Mutating a nanobody against ureidoglycolate lyase

The target is ureidoglycolate lyase from Gammaproteobacteria, possibly one domain of the full protein. The site spans several strands and neighbouring loops, mixing hydrophobic side chains with polar and acidic ones.

Target sequence: MEGENGAVGLSIFHNLLPTLMPFKIEMLERHPLGSQSFVPLARQKILIVVALPLDQQHPHEQQISAFISNGQQSIIYHQGVWHHPLITLEANSDFLVIDRIGEGQNCDIYMLSQPVLVVEPCV

Starting nanobody: EVQLVESGGGQVETGGSLRLSCQASGSILVFYRVAWFRQRPGKEREFVATIKSPNNNKTYGSSVKGRFTISRDNAKSTVYLQMNSLKPEDTAVYYCYALENSYQSWGQGTQVTVSS

Here is the predicted structure of the unmutated complex.
Amino acid sequence: MEGENGAVGLSIFHNLLPTLMPFKIEMLERHPLGSQSFVPLARQKILIVVALPLDQQHPHEQQISAFISNGQQSIIYHQGVWHHPLITLEANSDFLVIDRIGEGQNCDIYMLSQPVLVVEPCV
Amino acid sequence: EVQLVESGGGQVETGGSLRLSCQASGSILVFYRVAWFRQRPGKEREFVATIKSPNNNKTYGSSVKGRFTISRDNAKSTVYLQMNSLKPEDTAVYYCYALENSYQSWGQGTQVTVSS
């Protein structure tokens, strides 16, 4: 968490339904005013989708990567990293969220020009 | 299945107000992110406002900041867009978008027309 006027917030994110593969993503977001961390509370796995920047305002739509956590790791999105909102693979998933609370424009949304299909890895 | 139903559109004079509603139905009643987009005549769809769970963080497009307010009533599974000080350039079809995990949905749109 870096130079911003906000405060550190702690919250619980609960996700009721599991994700079924394959699925399409249609958007990415970023938080320009602070980092965001997700800590699994019961070893739940996370699907992580990130994109490299194309420029200061846009993600590179051809440089999107997807990863699955092992359920024992927390993740941190650094300030301004383009990512998909939290995707959980298991029903009734709970995560501790650590991020910025405060005034200001802390969410940029970019609608992809073409949806990107996320498929289950062979492993 | 989750469905989104927008309402509250219509005609209003310049300087007037309207309140749009986006009501969700189905098994996902509180979404991580709900957003309003609009498509003005001859233009691409553009971002208007968003609210996210759990902290109700809100972000507005620059053309509407200070005039529009997004809010949420979880008991009614509804997100609102209060539109004040309306201008003719606010004339558009307004769409609700909701995202939770891998589930996302678009409403059908509601027309807002602001007359001079």
């Amino acid at each position: 968490m870096e130079g911003e006027n906000g405060a550190v917030g702690l919250s619980i994110f609960h996700n009721l339904l599991p994700t079924l593969m394959p699925f399409k993503i249609e958007m990415l977001e970023r938080h320009p005013l602070g980092s965001q961390s997700f800590v699994p509370l019961a070893r739940q796995k996370i699907l992580i989708v990130v994109a490299l920047p194309l420029d200061q305002q846009h993600p590179h739509e051809q440089q999107i990567s997807a990863f699955i956590s092992n359920g024992q790791q927390s993740i941190i999105y650094h300030q301004g990293v383009w990512h998909h909102p939290l995707i959980t693979l298991e029903a009734n998933s709970d995560f501790l969220v650590i991020d910025r609370i405060g005034e200001g424009q802390n969410c940029d949304i970019y609608m992809l020009s073409q949806p990107v299909l996320v498929v289950e890895p062979c492993v | 299945e989750v469905q989104l139903v927008e309402s509250g559109g219509g005609q209003v004079e310049t300087g007037g107000s309207l309140r749009l509603s986006c009501q969700a139905s189905g098994s996902i009643l509180v979404f991580y992110r709900v957003a309003w987009f609009r498509q003005r005549p001859g233009k691409e769809r553009e971002f208007v406002a968003t609210i996210k769970s759990p902290n109700n963080n809100k972000t507005y497009g620059s053309s509407v900041k200070g005039r529009f307010t997004i809010s949420r009533d979880n008991a009614k599974s509804t997100v609102y867009l209060q539109m004040n000080s309306l201008k003719p350039e606010d004339t558009a079809v307004y769409y609700c978008y909701a995202l939770e995990n891998s589930y996302q949905s678009w409403g059908q749109g509601t027309q807002v027309t602001v007359s001079s």

Residues are numbered sequentially along each chain, without an antibody numbering scheme. All structures and binding outcomes here are computed, not measured. Each step is compared with the parent sequence, the best design up to that point.

The first step puts asparagine in place of Arg33 in the nanobody's CDR1, and the design ranks lower. Arginine forms a salt bridge with target Glu29 and lies against target Ile109. The variant has no reliably modelled pose, so one can only infer that a short, polar side chain replaces neither interaction.

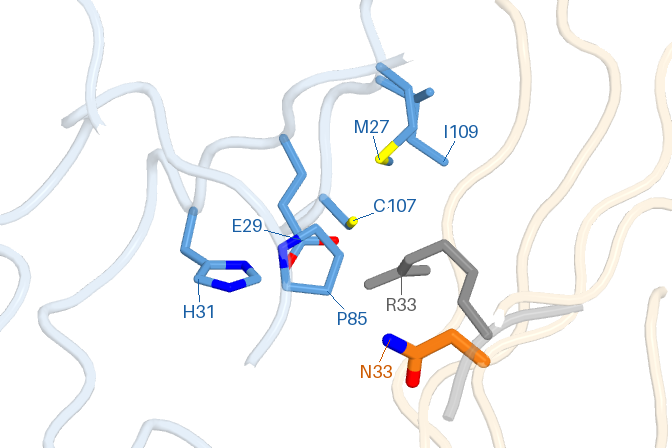
Asparagine (orange) in place of Arg33 (gray), with target residues in blue, including Glu29 and Ile109. Here and below, any dashes link polar atoms that lie close in one sampled model; a bond that most other predictions lack is treated as absent in the text.

Tyrosine in place of Pro54 in CDR2, with alanine in place of Ser102 in CDR3, is predicted to boost binding. Proline touches only target Ser11, whereas tyrosine also reaches Phe13 and Val97 and hydrogen-bonds to Gln36 and Asp99. Alanine gives up serine's hydrogen bond to target Thr19 but stays against Thr19 and Phe23. The gain cannot be assigned to either mutation, and both enter the parent sequence.

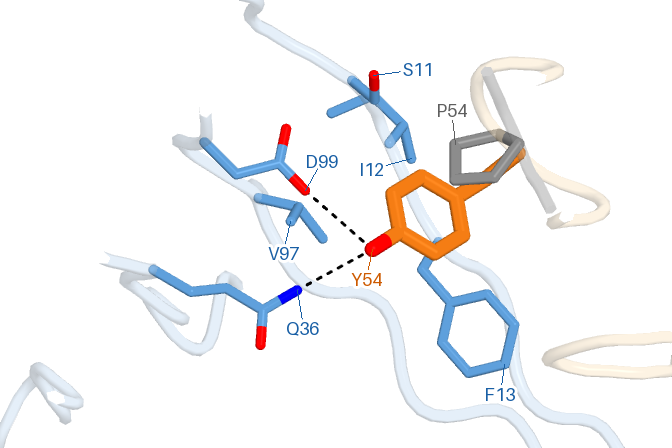
Tyrosine in place of Pro54, with target Ser11, Phe13, Gln36, Val97 and Asp99.

With serine in place of Gln104 in CDR3, the design ranks higher. Glutamine hydrogen-bonds to target Glu26, which serine only grazes. However, the nanobody's Trp106 now bonds to Glu26, while its Ala102 gains a backbone hydrogen bond to target Thr19 and contact with Ile87. The smaller side chain may let the loop settle better, and it is kept.

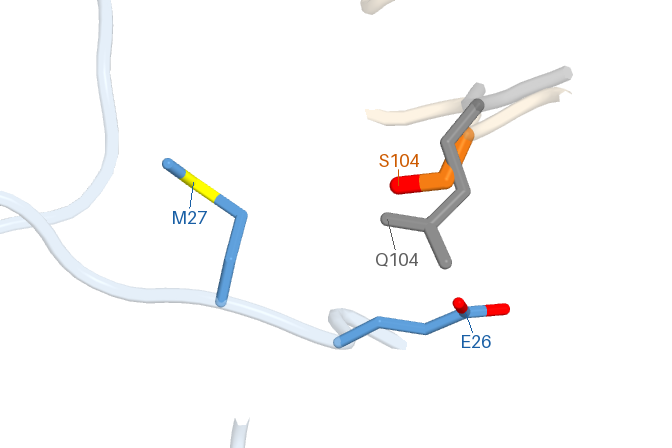
Serine in place of Gln104, with target Glu26 and Met27.

Aspartate in place of Thr50 and histidine in place of Tyr54, both in CDR2, are together expected to hurt. Aspartate largely loses threonine's contact with target Ile109, a hydrophobic neighbour ill suited to a charge. Histidine retains most of tyrosine's partners but not target Gln36, and the salt bridge from nanobody Lys52 to target Asp99 disappears. The parent sequence stays.

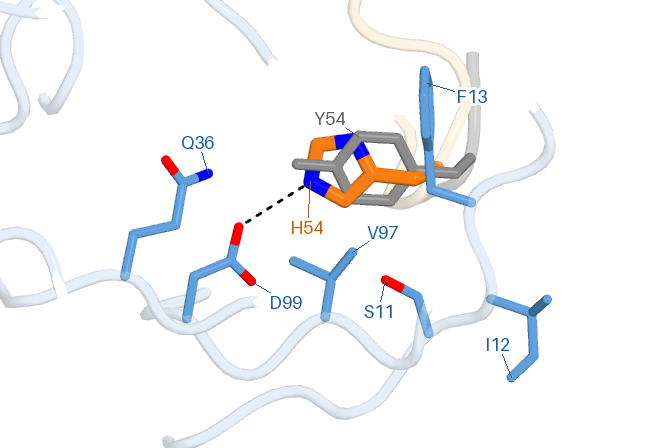
Histidine in place of Tyr54, with target Ser11, Phe13, Gln36, Val97 and Asp99.

A CDR3 variant with glutamine in place of Leu99 and alanine in place of Tyr103 is predicted to bind more weakly. Leucine rests on target His84 and Pro85; glutamine remains there, touching Met27 and hydrogen-bonding to His84. Alanine loses tyrosine's contact with target Thr19 and its hydrogen bond to the Leu20 backbone. That loss is a plausible cause, though a more polar position 99 may also matter. Neither mutation is kept.

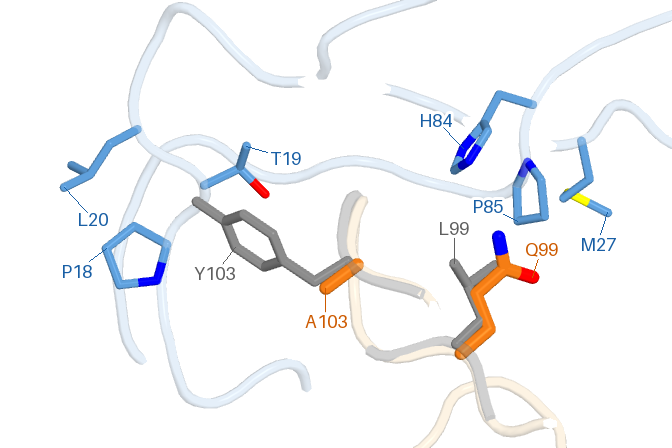
Glutamine in place of Leu99 and alanine in place of Tyr103, with target Thr19, Leu20, Met27, His84 and Pro85.

Next, glycine in place of Val30 in CDR1 and asparagine in place of Lys52 in CDR2 are predicted to boost binding. Valine skims target Leu16, and glycine lies loosely along Phe13 to Leu16. Asparagine gives up the salt bridge to target Asp99 with no lasting replacement. Nanobody Glu100 gains contact with target Leu17, while Trp106 loses its bond to target Glu26. These contacts do not readily explain the improvement. Both mutations carry forward.

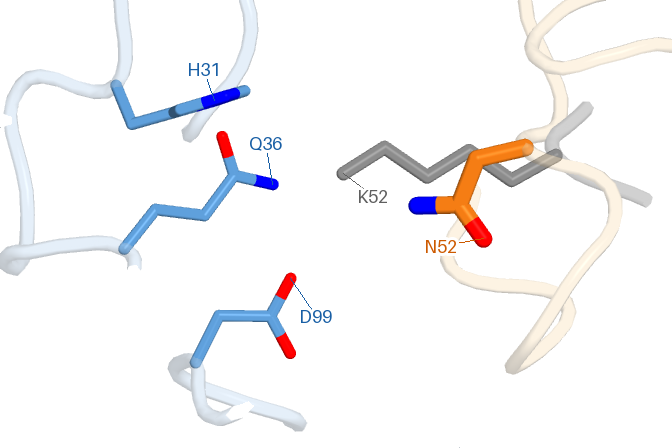
Asparagine in place of Lys52, with target His31, Gln36 and Asp99.

Threonine in place of Lys58 in CDR2 leaves the ranking about the same. Lysine only brushes target Gly104 and threonine makes no persistent contact, so this position seems peripheral. The parent sequence retains lysine.

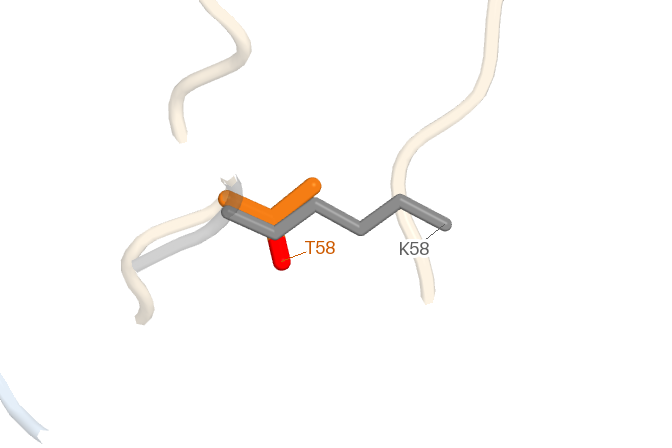
Threonine in place of Lys58, with no target residue close enough to be drawn.

Phenylalanine in place of both Glu100 and Tyr103 in CDR3 is predicted to diminish binding. Glutamate lies against target Leu17, and tyrosine meets Thr19 and the Leu20 backbone. Neither new ring holds on to the target. Phenylalanine lacks tyrosine's hydrogen-bonding hydroxyl, which may matter, but the two effects are not separated. The pair is dropped.

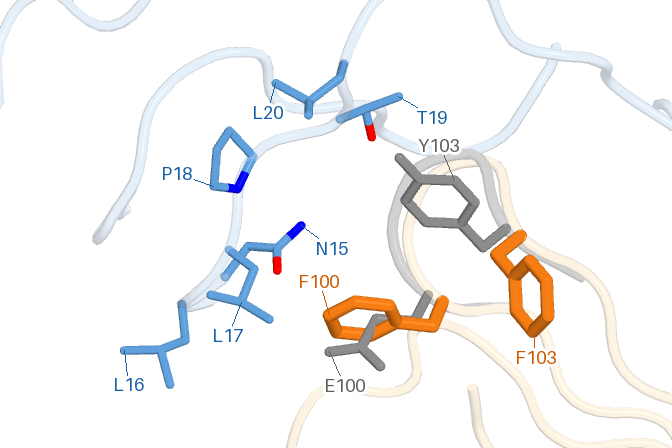
Phenylalanine in place of Glu100 and Tyr103, with target Leu17, Thr19 and Leu20.

The design ranks lower with histidine in place of Tyr32 in CDR1. Tyrosine sits among target Phe13, Glu29, Phe38 and Pro85 and hydrogen-bonds to Glu29 and Gln36. Histidine keeps only Phe13 and Pro85, and nanobody Leu99 slips off target Met27. The longer side chain probably suits this spot because it serves both aromatic and polar neighbours. Tyrosine stays.

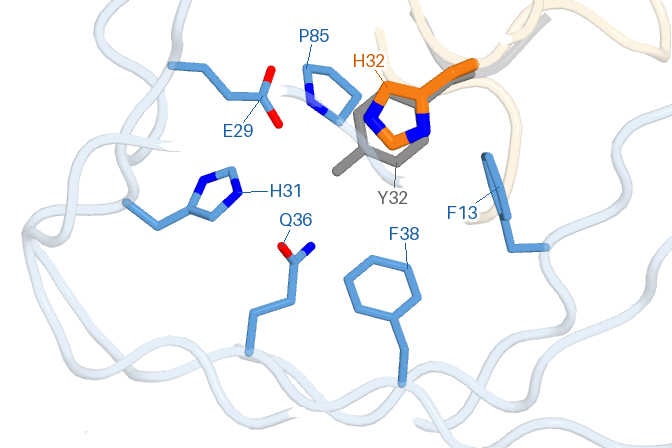
Histidine in place of Tyr32, with target Phe13, Glu29, Gln36, Phe38 and Pro85.

Histidine in place of Asn55 and valine in place of Asn57 in CDR2, plus aspartate in place of Asn101 in CDR3, are expected to hurt greatly. Position 55 loses its hydrogen bond to target Asp99 and its contact with Ile101, and position 57 loses its bond to the target's Arg100 backbone. Nanobody Tyr54 also lets go of Asp99. Aspartate preserves much of asparagine's network around target Thr19 and Thr88, but brings a charge beside Ile87. Either a loosened CDR2 or that charge could be responsible, and the set is discarded.

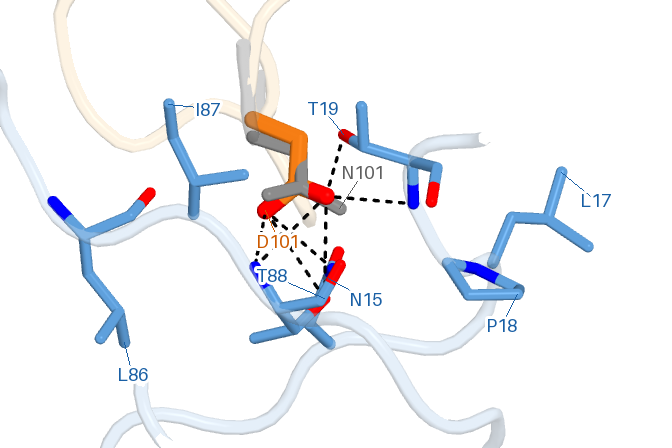
Aspartate in place of Asn101, with target Asn15, Leu17, Thr19, Ile87 and Thr88.

Asparagine in place of Tyr54 makes little difference to predicted binding. It hydrogen-bonds to target Ser11 and still touches Phe13, but gives up Val97, Gln36 and Asp99. Tyrosine's wider reach therefore seems dispensable in this background, although it remains in the parent sequence.

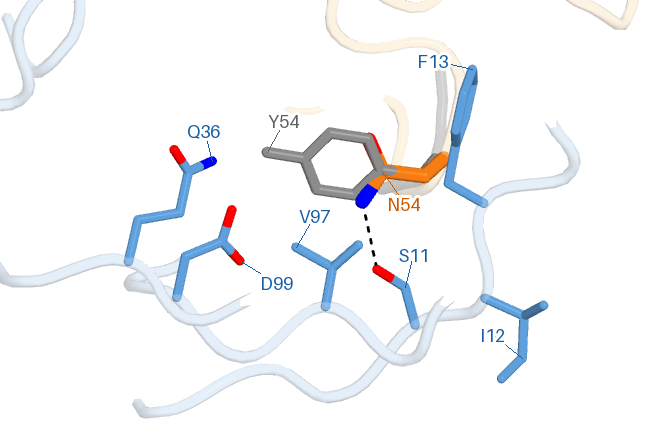
Asparagine in place of Tyr54, with target Ser11, Phe13, Gln36, Val97 and Asp99.

Isoleucine in place of Phe31 and methionine in place of Val34 in CDR1, with serine in place of Asn57 in CDR2, give a design that ranks about level. Position 31 loses a faint contact with target Phe13, and position 34 has no regular target partner either way. Serine drops the bond to the target's Arg100 backbone, suggesting that it is not essential. None is adopted at this step.

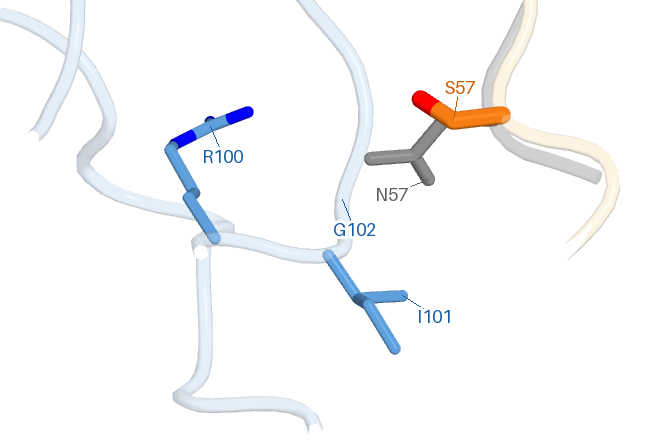
Serine in place of Asn57, with target Arg100, Ile101 and Gly102.

With aspartate in place of Asn55 and phenylalanine in place of Leu99, the nanobody is predicted to bind much more weakly. Phenylalanine covers the same target residues as leucine: Met27, His84 and Pro85. Aspartate turns a hydrogen bond with target Asp99 into a close approach of negative charges. Repulsion is the likelier cause, though the bulkier ring is not tested alone. The parent sequence is unchanged.

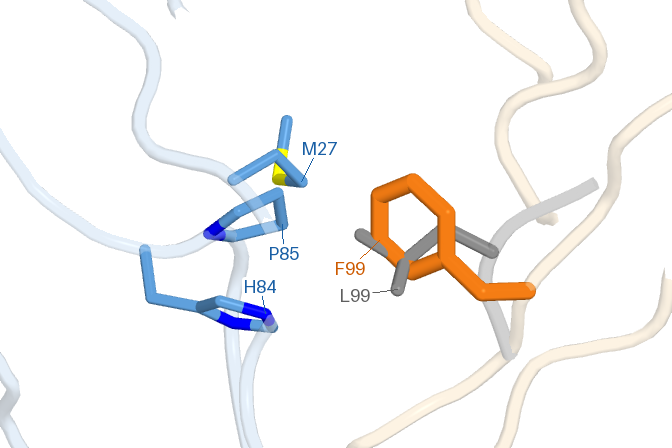
Phenylalanine in place of Leu99, with target Met27, His84 and Pro85.

Leucine in place of Arg33 is expected neither to help nor to hurt. It loses the salt bridge to target Glu29 but keeps the contact with Ile109. Since asparagine ranks lower here, albeit in an earlier background, a stretch of nonpolar side chain may matter more than the charge. Arginine is retained.

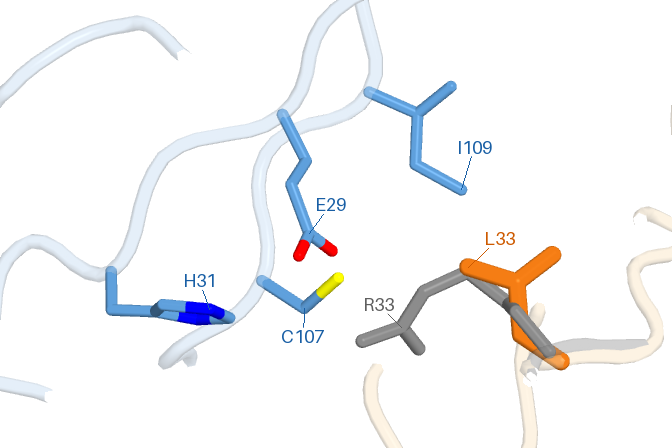
Leucine in place of Arg33, with target Glu29, His31, Cys107 and Ile109.

Phenylalanine in place of Asn57 and arginine in place of Ser104 send the design far lower in rank. Phenylalanine trades the bond to the target's Arg100 backbone for contact with Asn106, and arginine forms a salt bridge with target Glu26. Meanwhile, nanobody Arg33 leaves target Ile109 and nanobody Leu99 leaves target Met27. The added bulk may shift the interface, consistent with serine outranking glutamine at 104. Both mutations are set aside.

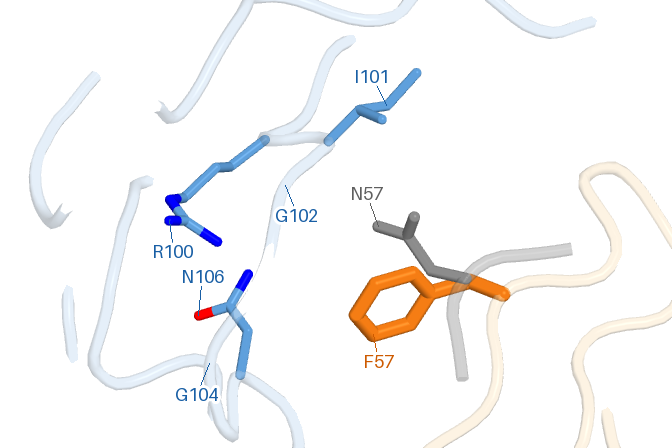
Phenylalanine in place of Asn57, with target Arg100, Gly102 and Asn106.

Isoleucine in place of Phe31, glycine in place of Ser53 in CDR2 and glycine in place of Asn101 are together expected to help. Position 31 still just brushes target Phe13, and position 53 loses its light touch there. Gly101 surrenders hydrogen bonds to target Leu17, Thr19 and Thr88, lying only loosely against the surface. Nanobody Tyr54 gains packing against target Asp99 and Asn57 bonds to the target's Gly102 backbone, while Arg33 loses target Ile109 and Tyr32 its bond to target Glu29. Glycines may relieve loop strain, but the contacts do not settle the cause. All three are kept.

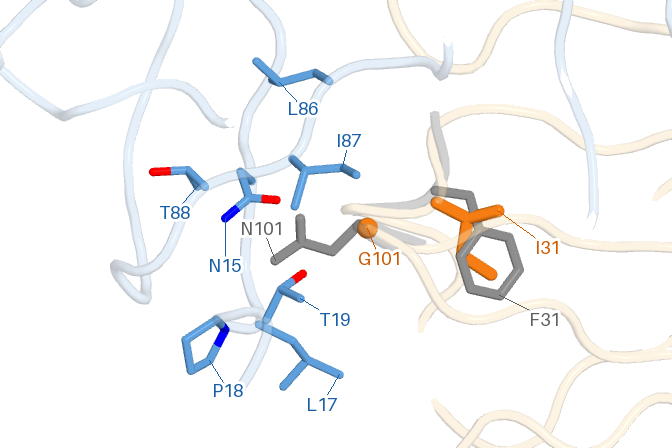
Glycine in place of Asn101 and isoleucine in place of Phe31, with target Asn15, Leu17, Thr19, Ile87 and Thr88.

This design is the best overall, ranking far higher than the start, with a confidently predicted interface. It carries Gly30, Ile31, Asn52, Gly53, Tyr54, Gly101, Ala102 and Ser104.

Final nanobody: EVQLVESGGGQVETGGSLRLSCQASGSILGIYRVAWFRQRPGKEREFVATINGYNNNKTYGSSVKGRFTISRDNAKSTVYLQMNSLKPEDTAVYYCYALEGAYSSWGQGTQVTVSS

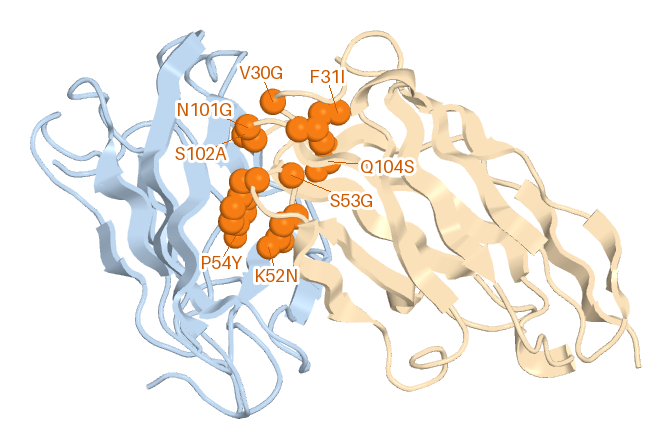
The final complex, with the target pale blue, the nanobody pale orange and side chains that differ from the start as orange spheres.

Against this target, the predictions favor tyrosine at nanobody position 32, set among target Phe13, Phe38 and Pro85 and bonded to Gln36. Position 33 accepts arginine or leucine near target Glu29 and Ile109, and position 54 accepts tyrosine or asparagine by target Ser11 and Phe13. Mostly on the evidence of combined mutations, they also favor neutral Asn55 near target Asp99, Thr50 on target Ile109, Leu99 on target Met27, His84 and Pro85, and Tyr103 reaching the target's Leu20 backbone. Framework Phe37, Phe47 and Trp106 cover target Ile109 and Met111 in the model but are untested.

Small residues are favored at 104 and, less certainly, at 30, 53, 101 and 102. The predictions argue against histidine at 32 and asparagine at 33, and more tentatively against aspartate at 50 or 55 and bulk at 57 or 104. Salt bridges and hydrogen bonds are a poor guide on their own, since the higher-ranking designs repeatedly give some up.